# Remodelling a minibinder against a molybdopterin synthase subunit

The target was the molybdopterin synthase sulfur carrier subunit from Agaricomycotina.

Target sequence: MKPITVLYFASIRTHLGIEQESFPAPSTLSKVKAEIVSRHPDDKTKSILEGCMWSVGDEMADEDEDGDKEIKGGVVVAVIPPVSGG

Starting binder: MKKKKEKKKARSLAAEAIKILRKNKKIGKKEFKKMIKEGKKVAKRMSKSLRSKKVKDEIKLFIKRASNPSLDIEERLISFLSIFYLLRKARR

Predicted complex (target, then binder):
Amino acid sequence: MKPITVLYFASIRTHLGIEQESFPAPSTLSKVKAEIVSRHPDDKTKSILEGCMWSVGDEMADEDEDGDKEIKGGVVVAVIPPVSGG
Amino acid sequence: MKKKKEKKKARSLAAEAIKILRKNKKIGKKEFKKMIKEGKKVAKRMSKSLRSKKVKDEIKLFIKRASNPSLDIEERLISFLSIFYLLRKARR
């Protein structure tokens, strides 16, 4: 089964030093977020993820509204921290 | 009625920006400028109904950054997306 690919942008890409990571499928946005934290358990990763935007496929997603929706194998999830601040 | 059309357009613009970002898609300078111009029109219309001056000011800041040709494409795209993220959160 194809994995879910997570792409990292902006501050999370810089912080982790990686551009992407593979996760087991099927999953949900909430499970993907939890697994990222499990693999990268530092406080800065947690902080960045709490303030970021997400996409699932081509659609903007939000954990509050979309956290339990199924994500099938082969789907790309983007982690998009805001670039405000400066 | 008008809100429904605006929401659909905002969703389409955000999806286009996400496609460019995640697929590392090349986009022409004129094409990108056109997308930003349309996004500004939609964002300004949708932000009129917002009560929070702070949120309106944040949207204006992101419009300015997305429109700034001195910033790299990724930063401009993320700024563009931030506009619609704020609108989505502020409107329910």
């Amino acid at each position: 089964m194809k994995p879910i690919t997570v792409l990292y942008f902006a501050s999370i890409r810089t912080h982790l030093g990686i551009e992407q990571e593979s996760f087991p499928a099927p999953s949900t946005l909430s499970k993907v977020k939890a697994e990222i934290v499990s693999r990268h358990p530092d406080d800065k990763t947690k902080s960045i993820l709490e303030g970021c935007m997400w996409s699932v496929g081509d659609e903007m997603a939000d954990e509050d509204e979309d956290g339990d929706k199924e994500i099938k194998g082969g789907v790309v999830v983007a982690v998009i921290p805001p670039v405000s601040g400066g | 009625m008008k809100k429904k059309k605006e929401k659909k357009k905002a969703r389409s613009l955000a999806a286009e920006a996400i496609k460019i970002l995640r697929k590392n898609k090349k986009i022409g300078k004129k094409e990108f400028k056109k997308m930003i111009k349309e996004g500004k029109k939609v964002a300004k219309r949708m932000s009129k109904s917002l009560r929070s001056k702070k949120v309106k000011d944040e949207i204006k800041l992101f419009i300015k950054r997305a429109s700034n040709p001195s910033l790299d494409i990724e930063e401009r795209l993320i700024s563009f997306l931030s506009i619609f993220y704020l609108l989505r959160k502020a409107r329910r």

All structures and effects on binding described here were computed, not measured.

## Design 1

The binder bearing K to E at position 5, K to S at 23 and L to K at 71 was predicted to engage the target about as tightly as the starting binder, which remained the template. Only K23 had reached the target, grazing its D58, so there was little to lose.

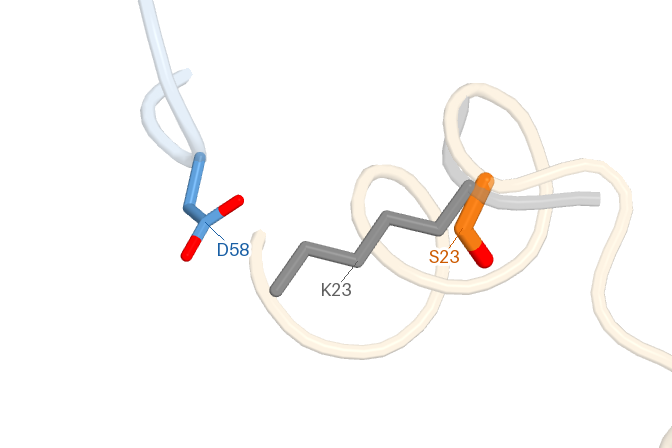
K to S at position 23 near target D58, with the old side chain gray, the new orange and the target blue. These views use one predicted model apiece and draw its polar contacts as dashes; the text follows the consensus of the predictions, so the two can differ.

## Design 2

Together, A to S at position 15, K to G at 25 and F to Y at 62 pushed predicted binding upward. In helix 1, A15 had only brushed target D58, whereas the serine hydroxyl hydrogen-bonded to its backbone. Y62 gave up the phenylalanine's packing against target S84, but binder R65 gained a hydrogen bond to that residue's backbone. Position 25 made no steady contact. Either new bond may have helped, and this design became the template.

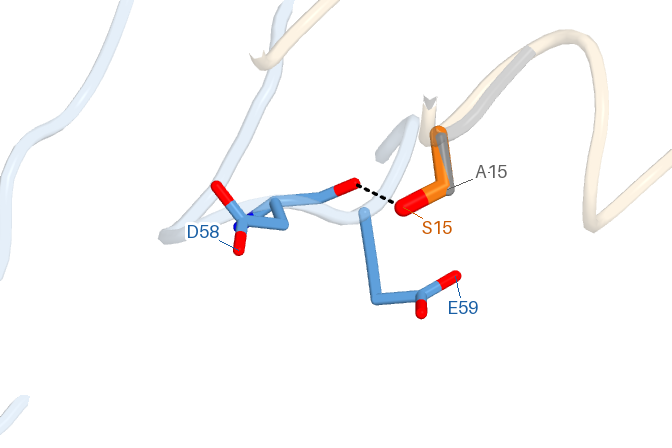
A to S at position 15, beside target D58 and E59.

## Design 3

With K to A at position 4, K to R at 19 and R to I at 22, the modelled complex stayed about as strong as before. I22 still lay against target L7 and V76, but lacked the arginine's hydrogen bond to the G57 backbone and salt bridge to D58. Binder R19 formed its own bridge to D58, perhaps compensating, while position 4 stayed off the interface. The template was kept.

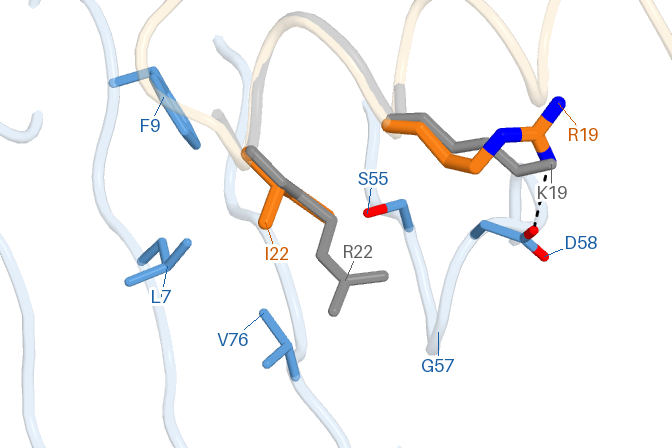
R to I at position 22 and K to R at 19, with target L7, D58 and V76.

## Design 4

The binder carrying K to H at position 19, E to L at 75 and I to L at 78 was predicted to hold the target far less tightly than the template did. H19 hydrogen-bonded to target D58, and L75 still met target V83. In helix 4, however, I78 had nestled against target I80, P82 and V83, and leucine kept only V83. Binder R22 also lost its backbone hydrogen bond, and L81 its contact with target M53. Isoleucine's branching may fit this patch better, though the mutation was not tested alone.

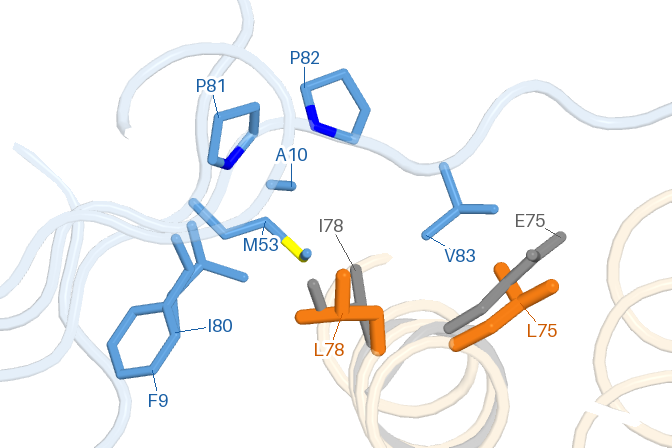
I to L at position 78 and E to L at 75, with target I80, P82 and V83.

## Design 5

Mutating S to K at position 15, I to L at 18 and R to A at 65 drove computed binding downward. K15 exchanged the hydrogen bond to target D58 for a salt bridge with E59, L18 kept the isoleucine's partners, and A65 no longer reached target S84 or G85. Binder K19 and Y85 also slipped off target D58 and M60, respectively. The new charge pair apparently could not cover the losses.

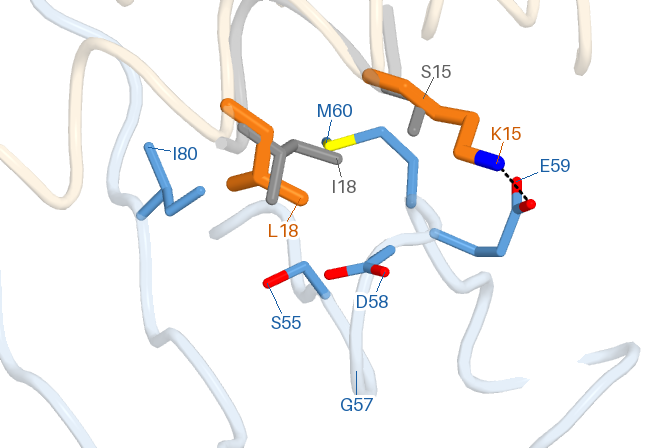
I to L at position 18 and S to K at 15, with target S55, D58, E59 and M60.

## Design 6

Owing to L to V at position 21, E to Q at 74 and L to M at 81, the predicted complex weakened sharply. The shorter V21 retained target F9 but lost I80. Binder E74 had bonded to the target's A10 backbone and paired with its R13, while neutral glutamine merely skimmed the surface. M81 added contact with target I80, and binder R65 lost its hydrogen bond. The losses at 21 and 74 seem the likeliest causes.

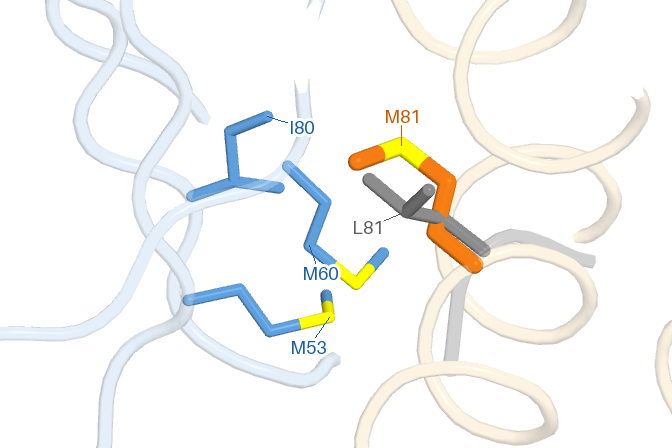
L to M at position 81, with target M53, M60 and I80.

## Design 7

The binder with I to Q at position 18, L to M at 21 and Y to M at 85 was expected to bind much more loosely than the template. Both methionines kept their predecessors' partners, and Q18 hydrogen-bonded to target S55 and the D58 backbone. Elsewhere in the binder, R22 lost its salt bridge, and R65 and E74 their bonds to the target backbone. A polar amide beside target M60 may be a poor substitute for a compact hydrophobic group.

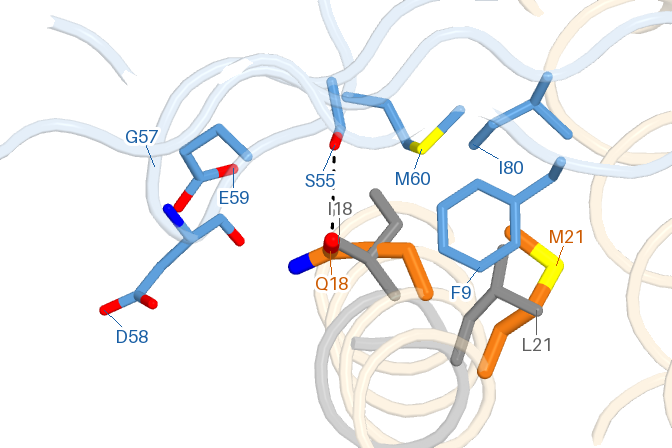
I to Q at position 18 and L to M at 21, with target F9, S55, D58 and M60.

## Design 8

Basically, I to L at position 18, E to D at 75 and R to H at 92 pushed predicted binding downward. L18 kept target S55 and E59 but lost D58 and M60, and binder Y85 also left M60. D75 still met target V83, whereas H92 lacked the arginine's salt bridge to target E65. Both poorer coverage of M60 and the missing charge could have contributed.

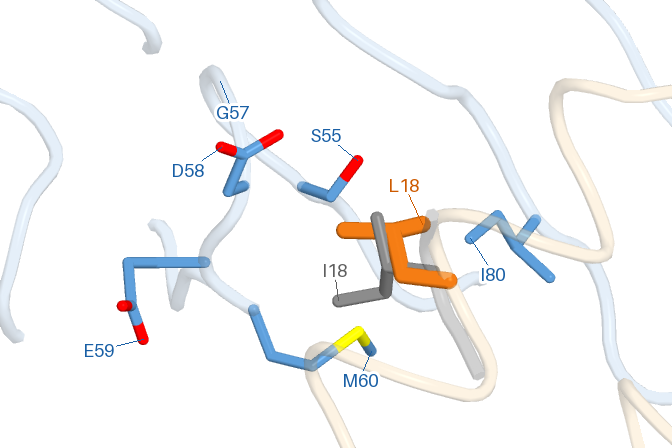
I to L at position 18, with target S55, D58, E59 and M60.

## Design 9

After I to F at position 78, Y to L at 85 and R to L at 88, the modelled complex weakened greatly. The binder could not be placed reliably, so its new contacts are unknown. Phenylalanine may have been too bulky for the patch at target I80, P82 and V83, and leucine could not reproduce the salt bridges from binder R88 to target E65 and D66.

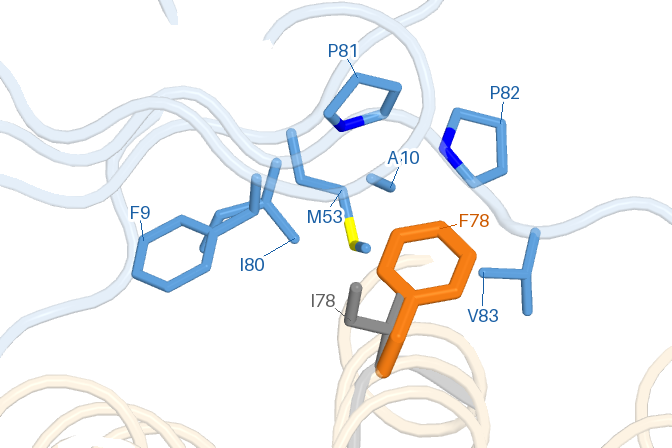
I to F at position 78, laid onto the template's pose, with target I80, P82 and V83.

## Design 10

The binder bearing S to V at position 79, F to L at 84 and R to K at 92 was predicted to engage less tightly than the template. V79 made fuller contact with target V83, but neighbouring I78 lost target P82, and L84 gave up a glancing contact with target M60. K92, although still positive, no longer held target E65, so arginine's reach may have mattered. Design 2 remained the template.

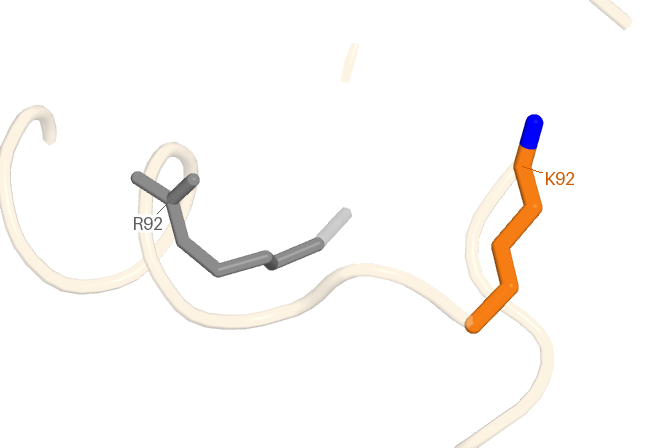
R to K at position 92, with the old binder laid onto the new pose and no target residue near enough to draw.

## Design 11

In combination, K to E at position 5, R to L at 65 and Y to D at 85 moved computed binding upward. Position 5 stayed off the interface, and L65 let go of target S84 and G85. D85 kept the tyrosine's partners, target M53 and M60, but sat near the like-charged D62. Binder R88 traded its bonds to the target's M60 backbone, E65 and D66 for a salt bridge with D62, and binder A14 settled against M60.

R88 may have offset the repulsion between the acids, but the contacts do not clearly explain the gain. This design became the template.

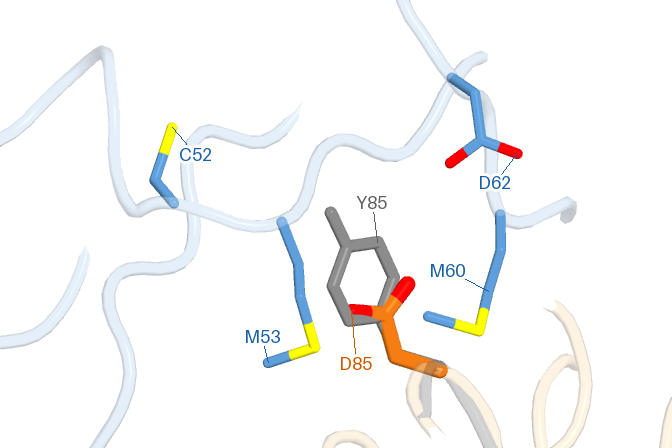
Y to D at position 85, with target M53, M60 and D62.

## Design 12

With K to M at position 9, S to A at 47 and L to V at 50, the predicted complex held about as well as before. None of these positions steadily touched the target. Binder R92 lost its packing against target E65 at no evident cost, and the template was kept.

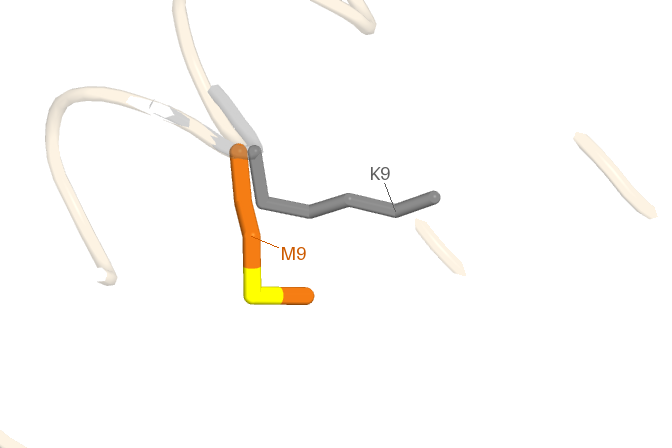
K to M at position 9, with no target residue near enough to draw.

## Design 13

The binder carrying I to A at position 18, D to Y at 85 and R to Q at 88 was predicted to grip the target far less tightly than the template did. The small A18 kept target M60 but lost S55, D58 and E59. Y85 met only target M53, and Q88 lost the salt bridge to target D62. In helix 1, R11 and A14 parted from target E59 and M60, although L81 in helix 4 gained target I80. Since earlier templates had accommodated Y85, the mutations at 18 and 88 are the stronger suspects.

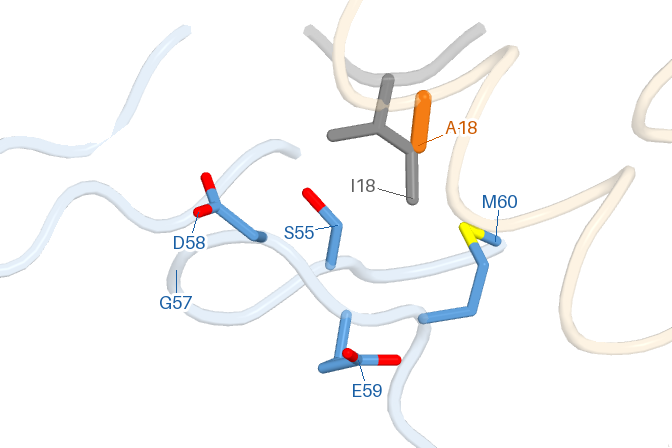
I to A at position 18, with target S55, D58, E59 and M60.

## Design 14

Mutating N to G at position 24, M to L at 35 and R to P at 51 moved predicted binding essentially nowhere. These loop and helix 2 positions had no lasting target contact before or after, and the template stood.

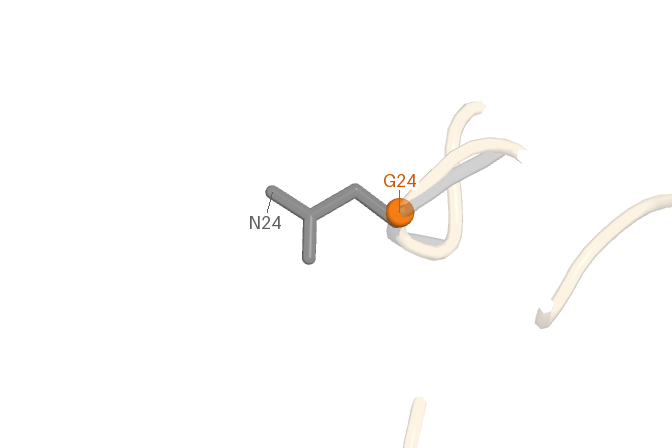
N to G at position 24, with no target residue near enough to draw.

## Design 15

After K to R at position 19, R to I at 22 and R to A at 45, the modelled complex remained about as strong as before. As in design 3, I22 preserved contact with target L7 and V76, while R19 took over the salt bridge to target D58. Position 45 lay outside the interface. The template was unchanged.

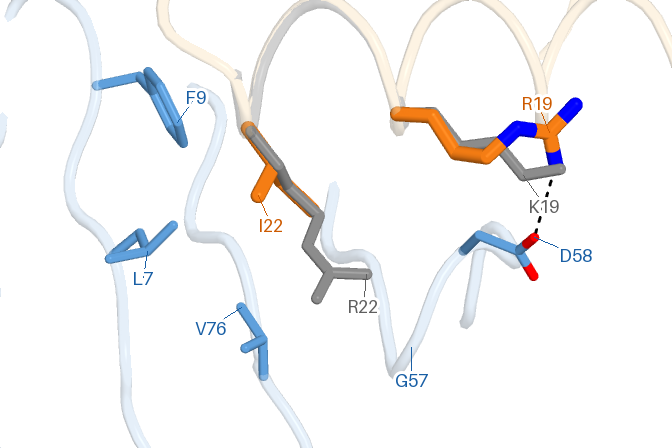
R to I at position 22 and K to R at 19, with target L7, D58 and V76.

## Design 16

The binder with R to I at position 22, K to E at 44 and L to N at 61 was expected to bind about as tightly as the template, which was retained. Positions 44 and 61 made no steady contact. I22 again kept target L7 and V76 and lost the bonds to G57 and D58, this time without R19 to compensate. That suggests nonpolar contact is enough at position 22.

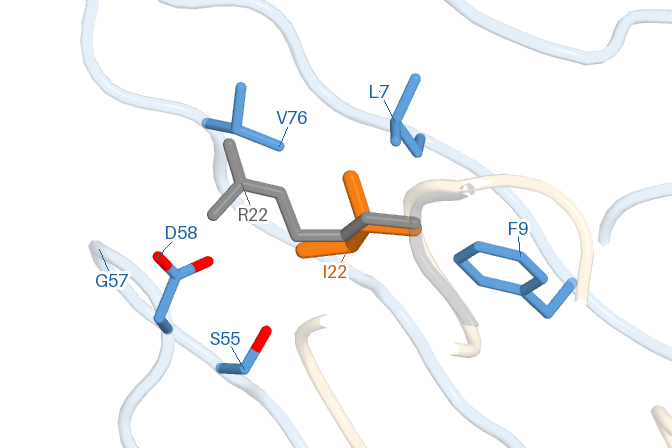
R to I at position 22, with target L7, G57, D58 and V76.

## What the predictions favor

Design 11 was the best overall, with a confidently modelled interface and better predicted binding than the start. It inherited A to S at position 15, K to G at 25 and F to Y at 62, and added K to E at 5, R to L at 65 and Y to D at 85.

Final binder: MKKKEEKKKARSLASEAIKILRKNGKIGKKEFKKMIKEGKKVAKRMSKSLRSKKVKDEIKLYIKLASNPSLDIEERLISFLSIFDLLRKARR

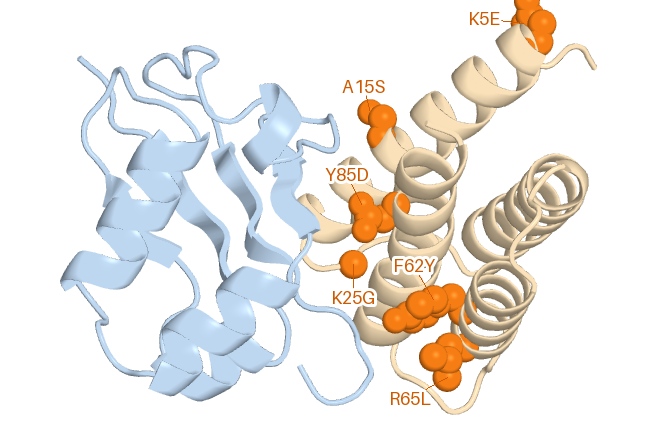
The final complex, with the target pale blue, the binder pale orange and side chains that differ from the start as orange spheres.

The predictions favor a hydrophobic centre built from binder helices 1 and 4. That means I18 against target S55 and D58 through M60, L21 against target F9 and I80, I78 against target I80, P82 and V83, and L81 against target M53.

Around it, they favor complementary polar groups: binder R11 for target E59, a small hydrogen-bond donor at 15 for the target's D58 backbone, an acid at 74 for target R13, and arginines at 88 and 92 for the target's acidic D62, D64 and E65. Position 22 accepts arginine or isoleucine, and 85 can take aspartate, at least alongside R88.

Because mutations came in groups, individual preferences remain inferences. Still, every design that altered I18, L21 or I78 lost predicted affinity, as did every one that replaced E74, R88 or R92. The predictions therefore argue against reshaping those hydrophobic side chains or giving up those charge pairs, even through swaps that look conservative.